Side-chain swaps in a nanobody modelled against a DUF971 protein

The target was a DUF971 domain-containing protein from the Terrabacteria group, possibly a single domain of the full protein. The site lay mainly on two stretches of strand, where hydrophobic and charged side chains sit close together. Every structure and binding outcome here was predicted from modelled complexes, and none was measured.

Target sequence: MKGSSRPVAFDARDRTTAVDLRRVGDKALEVDWKDGSTSVIGLWLIRVSCGCAVCCNELTGEPLLDPDTVPLDIRANRIAPVGNYAITFEWSDGHDTGIYPWELIRELAD

Starting nanobody (VHH) sequence: QVQLQESGGGLVQAGGSLRLSCAASGSISNAWAVGWYRQAPGKEREFVAGINVFGRTNYADSVKGRFTISRDNAKNTVYLQMNSLKPEDTAVYYCAVEGYWSFSGGYYEESDMDYWGQGTQVTVSS

Residues were numbered sequentially along each chain, without an antibody numbering scheme. In the starting model, the binder's W32 in CDR1 lay against target L21 and I79 to P81, F54 and R56 in CDR2 met the strand around target D20, and W101 and F103 in CDR3 reached target R23 and I79. Each round altered the best design so far, called the parent, and was compared with it.

Round 1 made the CDR2 swap F54E, which was predicted to impair binding severely. The phenylalanine had rested on target A18, V19, D20, L21 and W102, and with glutamate no reliable pose emerged. A carboxylate probably suited neither this largely nonpolar patch nor the negative charge of target D20. The parent was kept.

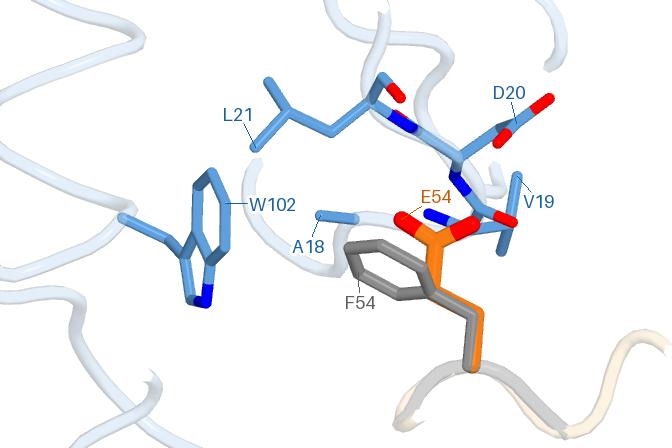
F54E, overlaid on the earlier pose by target A18 to L21 and W102, with the old side chain gray, the new one orange and target residues blue. Dashes in these pictures mark polar contacts in a single prediction; only those that persist from model to model count as bonds in the text.

Round 2 introduced G105P in CDR3, and the modelled interaction got stronger. Glycine had offered target R23 a backbone hydrogen bond, whereas proline packed against that residue. Binder Y107 gained contact with target R22, although F103 lost its backbone pairing with target N77 and its contact with A76, and Y100 left target A80. The ring may have helped by adding nonpolar surface and stiffening the loop. This variant became the parent.

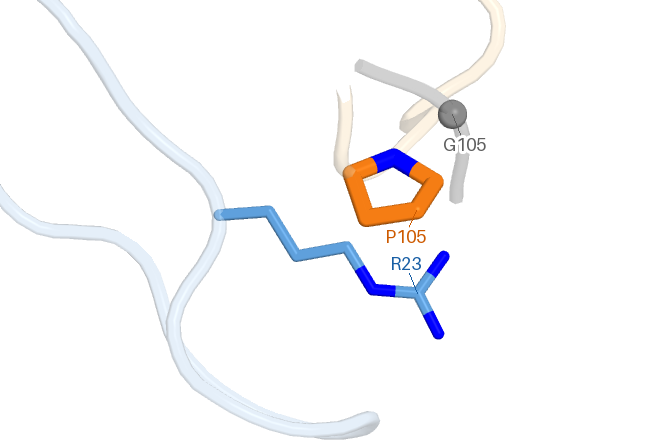
G105P beside target R23, with the old binder overlaid on the new pose.

Round 3 combined W101Q and P105R in CDR3 and ranked far lower. Glutamine retained the backbone hydrogen bond to target I79 but none of the tryptophan's packing on L21, R22, R23, L29 and I79. Arginine found no stable partner where proline had met target R23, and binder F103 lost its hydrogen bond to R23. Lost packing and an added positive charge near target arginines could both have contributed. Neither swap was retained.

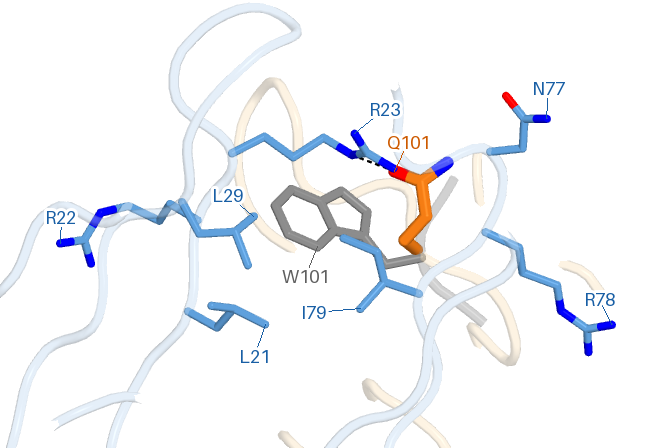
W101Q among target L21, R22, R23, L29 and N77 to I79.

In round 4, the CDR1 swaps N30G and W32Y greatly weakened the predicted interaction. The asparagine had only grazed target P81 and G83, while the tryptophan had covered L21, I79, A80 and P81. The variant could not be placed with confidence. Tyrosine may have been too small for that surface, though a looser backbone at glycine could also have mattered. The parent stood.

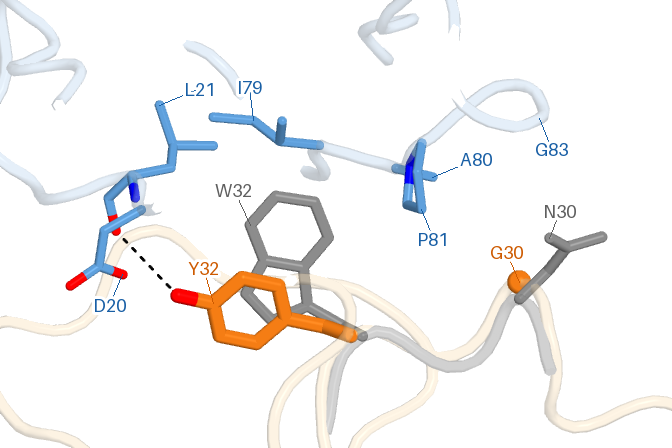
W32Y and N30G near target L21, I79 to P81 and G83.

Round 5 paired N58Y in CDR2 with Y100P in CDR3 and was predicted to improve binding. The longer tyrosine at 58 hydrogen-bonded to target D20, where asparagine had made no steady contact. Proline at 100 gave up packing and a hydrogen bond with target R78, and only brushed I79 to P81. The pose shifted, so that binder W32 gained target I87 and a hydrogen bond to the I79 backbone, and binder N52 bonded to the backbone of target V19. Binder F54 lost target L21, and W101 left L21 and R22 to lie across R78 to A80 and T88 to E90. The new hydrogen bonds may have outweighed the losses, but neither swap could be credited alone. Both were carried forward.

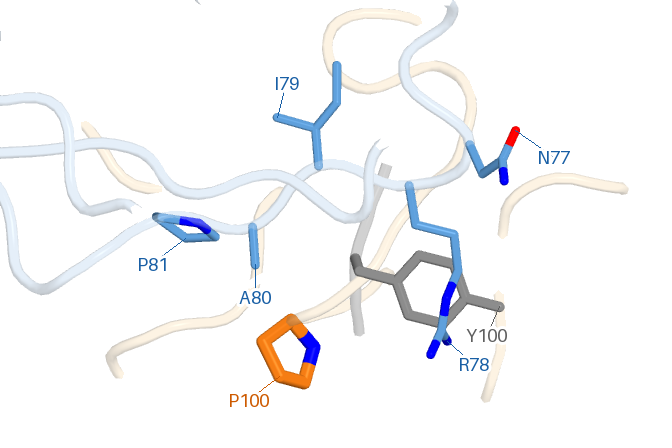
Y100P alongside target N77 to P81.

Round 6 tried S102R with Y107V, both in CDR3, and the design ranked much lower. Serine had paired backbone to backbone with target I79, whereas arginine lost that bond and sat near the like charge of target R78. Valine did not keep the tyrosine's contact with target R22. The pose moved and binder W101 came off target F89. Repulsion and the broken pairing were plausible causes, and the pair was dropped.

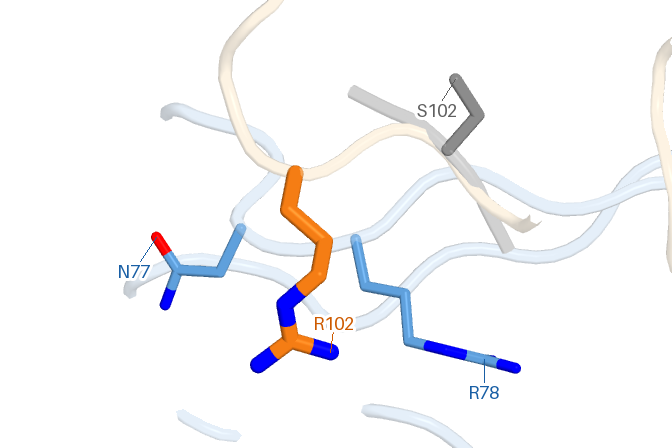
S102R near target N77 and R78, with the old binder overlaid on the new pose.

With W32V and W101L in round 7, the modelled interaction became far weaker. No dependable pose was found. The two tryptophans had covered target I79 and A80, with W32 extending to L21, P81 and I87, and W101 to R78 and T88 to E90. Smaller aliphatic side chains presumably could not span that surface despite being hydrophobic. Both tryptophans stayed.

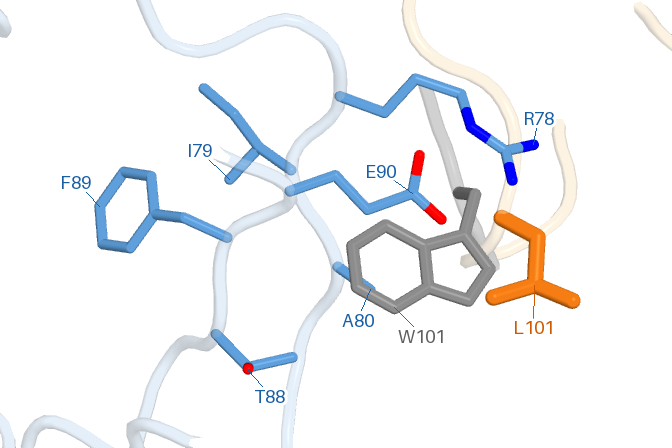
W101L, overlaid on the earlier pose by target R78 to A80 and T88 to E90.

Round 8, F54A with Y107L, was predicted to impair binding heavily. Alanine removed the ring that had lain on target A18, V19, D20 and W102, and leucine replaced the tyrosine that had met target R22. No reliable pose remained to show which loss mattered more, and the parent was unchanged.

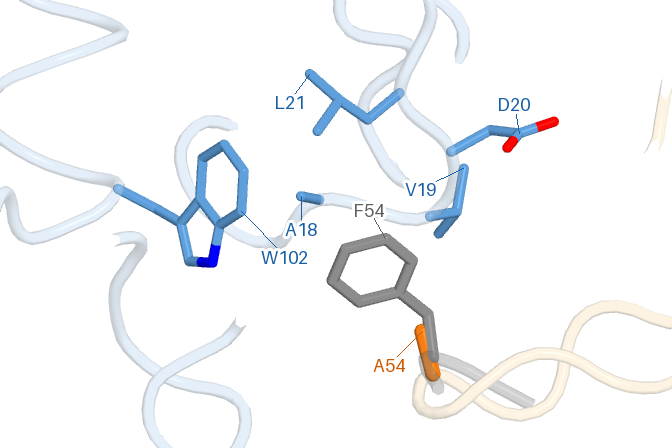
F54A, overlaid on the earlier pose by target A18 to L21 and W102.

Round 9 coupled F54A to G106T in CDR3 and ranked far below the parent. Again the pose was uncertain. The glycine had no steady target contact, so the missing phenylalanine ring was the simpler explanation, in keeping with F54E, although threonine might also have strained the loop. These swaps were discarded.

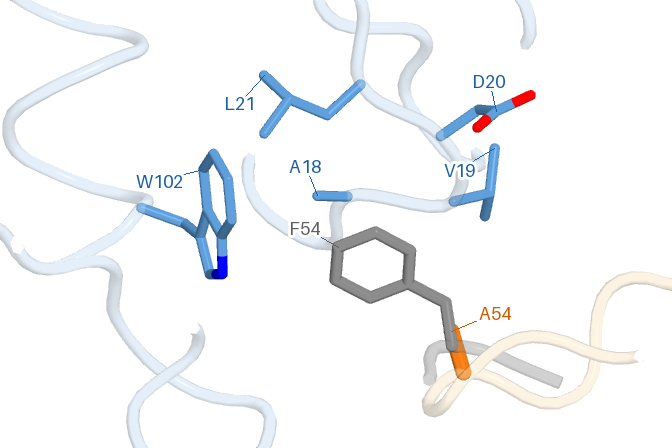
F54A beside target A18 to L21 and W102, superposed on the earlier pose.

In round 10, N30D in CDR1 and V53T in CDR2 sharply weakened the modelled interaction. Aspartate formed a salt bridge with target R78, replacing light contact with P81 and G83, and threonine sat on target P81 as valine had. The pose shifted, however, bringing binder P100 onto target R78 and A80 and taking W101 off A80, T88 and F89. The salt bridge apparently did not repay the lost tryptophan packing, and the parent was kept.

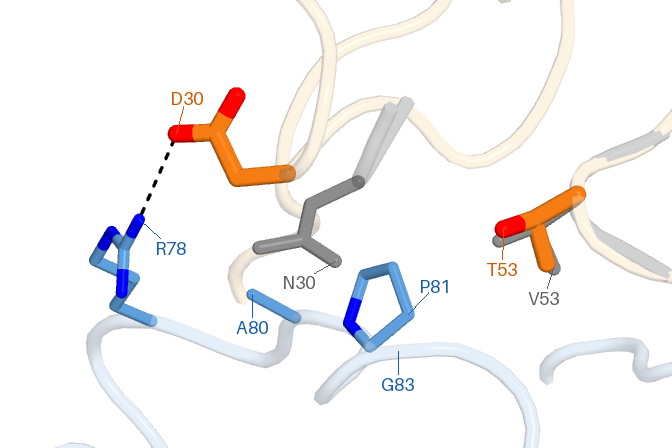
N30D and V53T near target R78, A80, P81 and G83, with the old binder overlaid on the new pose.

Round 11 brought together W32Y and S102G, with a large predicted loss of binding. The variant had no trustworthy pose. Both original residues had hydrogen-bonded to the backbone of target I79. Tyrosine lacks the indole's breadth and its NH donor, while glycine can still pair through its backbone but may have left the loop too flexible. Neither was adopted.

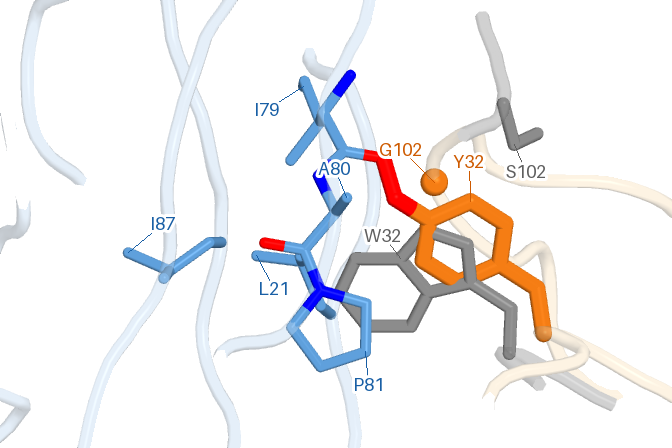
W32Y and S102G by target L21, I79 to P81 and I87.

The CDR3 swaps S102A and G106P in round 12 ranked much lower. Alanine lost the backbone pairing with target I79 and merely skimmed R23, and proline, like the glycine before it, had no stable contact. Binder W101 lost target A80, T88 and F89. Since alanine has the same backbone groups as serine, a change in loop shape from either swap seemed likely. The parent remained.

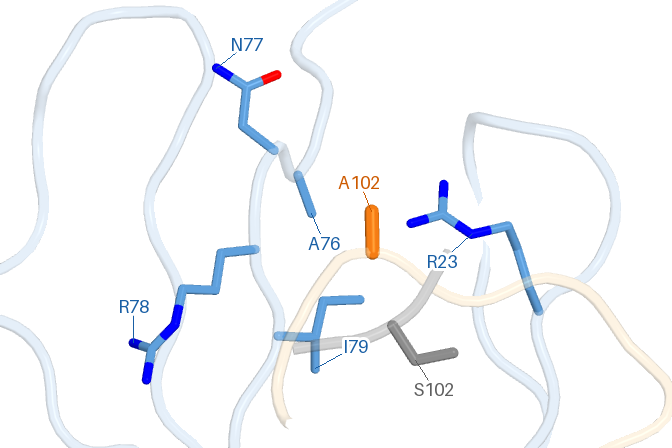
S102A near target R23 and A76 to I79, with the old binder overlaid on the new pose.

Round 13 made W101L and F103W in CDR3, and the modelled interaction got far weaker. Leucine made only glancing contact with target R78 and I79, in place of the tryptophan's broad packing. The new tryptophan at 103 lay on target A76 and lost both the packing and the backbone hydrogen bond with R23. Binder P105 gained target L21, but S102 no longer paired with I79. A large ring at 103 evidently did not make up for the one removed at 101, and both swaps were dropped.

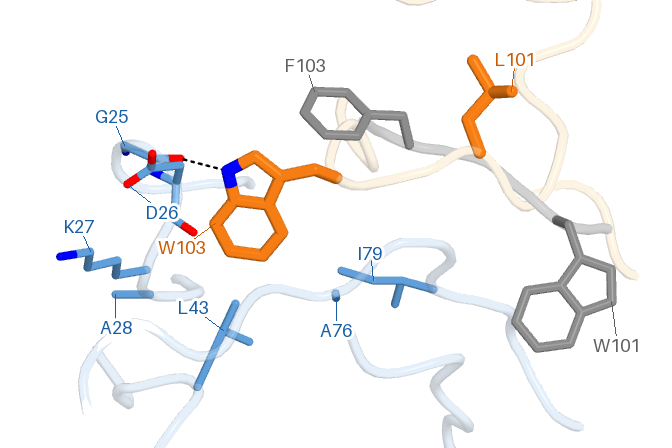
F103W and W101L near target G25 to A28, L43, A76 and I79.

Round 14 combined the reversion Y58N with G106S and was predicted to impair binding. Asparagine lost the hydrogen bond to target D20, and position 106 still had no steady partner. Binder N52 also lost its bond to target V19, R56 its salt bridge to target D32, and W32 its contact with target I87. New contacts from binder S104 to target R23 and from Y107 to the L21 backbone apparently did not compensate. This supported a role for Y58 without isolating it, and the parent was retained.

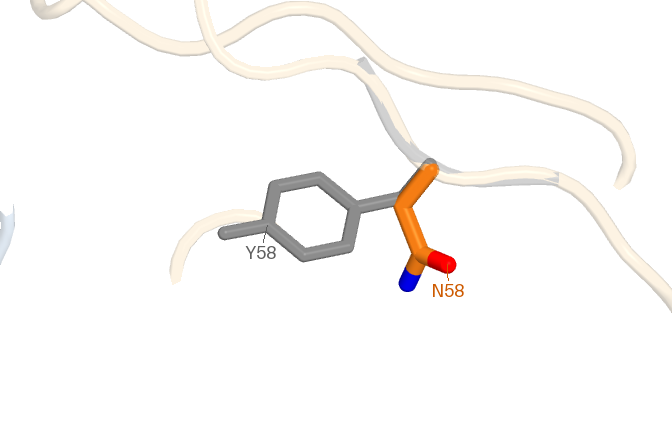
Y58N, with the old binder overlaid on the new pose and no target residue close enough to draw.

In round 15, V53W and F103Y ranked far lower. The tryptophan extended the valine's contact from target P81 to G83 and N84, while tyrosine kept the backbone bond to target R23 but stopped packing on it. Binder F54 gained target L21, W32 lost I87 and R56 lost V19. The bulk at 53 may have disturbed its neighbours, but the contacts did not clearly explain so large a fall. The parent stood.

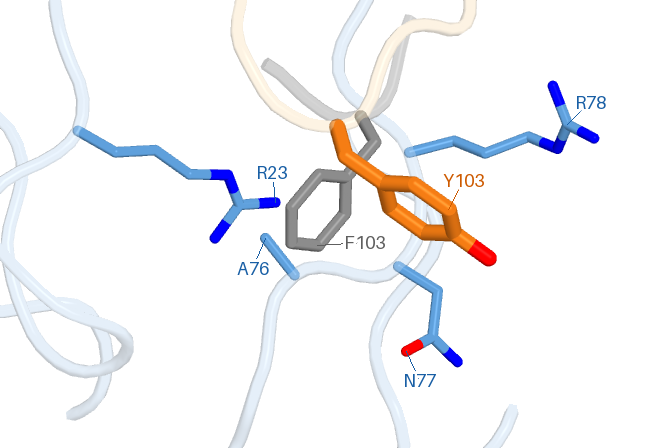
F103Y beside target R23 and A76 to R78.

Round 16 paired V53I with the reversion P105G and was predicted to impair binding greatly. Isoleucine kept the contact with target P81. Glycine lost the proline's packing on target I79 and lay only lightly against L21 and R22. Binder F103 moved onto target L21, R22 and I79, while W101 lost I79 and F89, and W32 lost I87. As in round 2, proline seemed to help organize CDR3, though isoleucine could have shared in the loss. Neither swap was kept.

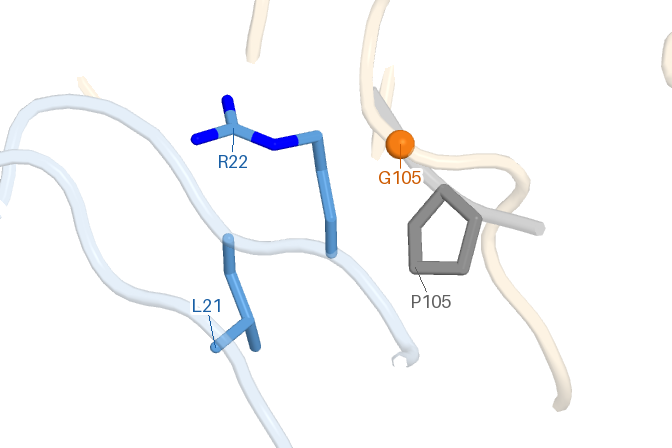
P105G near target L21 and R22, with the old binder overlaid on the new pose.

With W32H in CDR1 and N52D in CDR2, round 17 gave a much weaker modelled interaction. No confident placement was obtained. Histidine offered a smaller, more polar ring to the surface around target L21 and I79. Aspartate lacks the amide donor that had probably bonded to the backbone of target V19, and it would bring negative charge near D20. The parent was again unchanged.

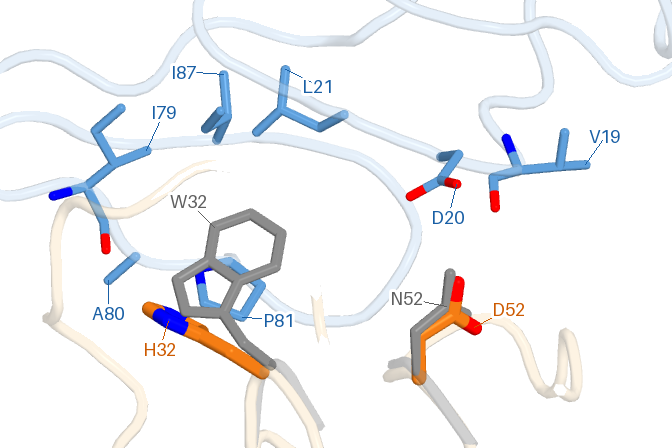
W32H and N52D, overlaid on the earlier pose by target V19 to L21, I79 to P81 and I87.

Round 18 introduced F103R and Y107T in CDR3, and the design ranked higher. Arginine kept the backbone hydrogen bond to target R23 without the phenylalanine's packing. Threonine gave up the contact with target R22, and binder W32 lost target I87. These contacts did not explain the gain, although they suggested that neither aromatic ring was essential. Both swaps were accepted.

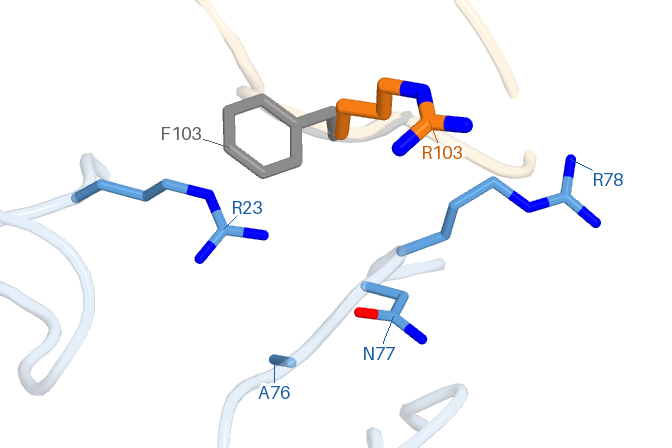
F103R beside target R23 and A76 to R78.

The round 18 design was the best overall. It carried N58Y, Y100P, F103R, G105P and Y107T, ranked far above the start and had a confidently predicted interface.

Final nanobody sequence: QVQLQESGGGLVQAGGSLRLSCAASGSISNAWAVGWYRQAPGKEREFVAGINVFGRTYYADSVKGRFTISRDNAKNTVYLQMNSLKPEDTAVYYCAVEGPWSRSPGTYEESDMDYWGQGTQVTVSS

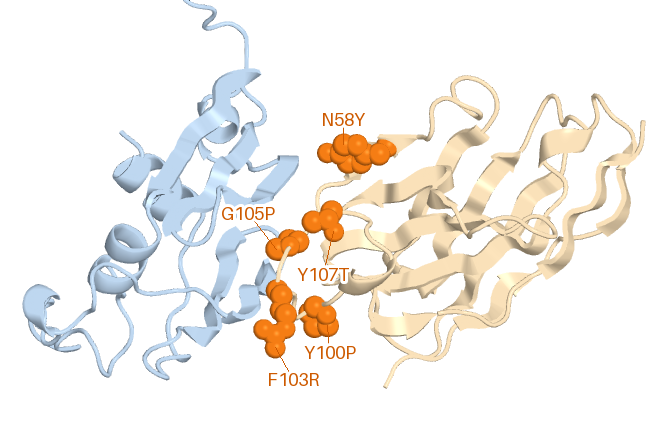
The whole final complex, with the target pale blue, the binder pale orange and side chains that differ from the start as orange spheres.

Taken together, the predictions favored three large aromatic anchors on the binder: W32 on target L21 and I79 to P81, F54 on target A18 to D20 and W102, and W101 across target R78 to A80 and T88 to E90. Around them they favored hydrogen-bond donors and positive charge facing target D20, supplied by binder N52, Y58 and R56, the last also bridging to target D32. In CDR3 they favored a loop with prolines at 100 and 105 that let S102 pair with the backbone of target I79 and the backbone at 103 bond to target R23. The best design also kept a small valine at 53 against target P81.

The predictions disfavored smaller or more polar residues at the anchors, acidic side chains near target D20, arginine at binder position 102 beside target R78, and new contacts gained at the expense of W101 packing. Only F54E and G105P were tested alone, so the other preferences remained inferences from paired swaps.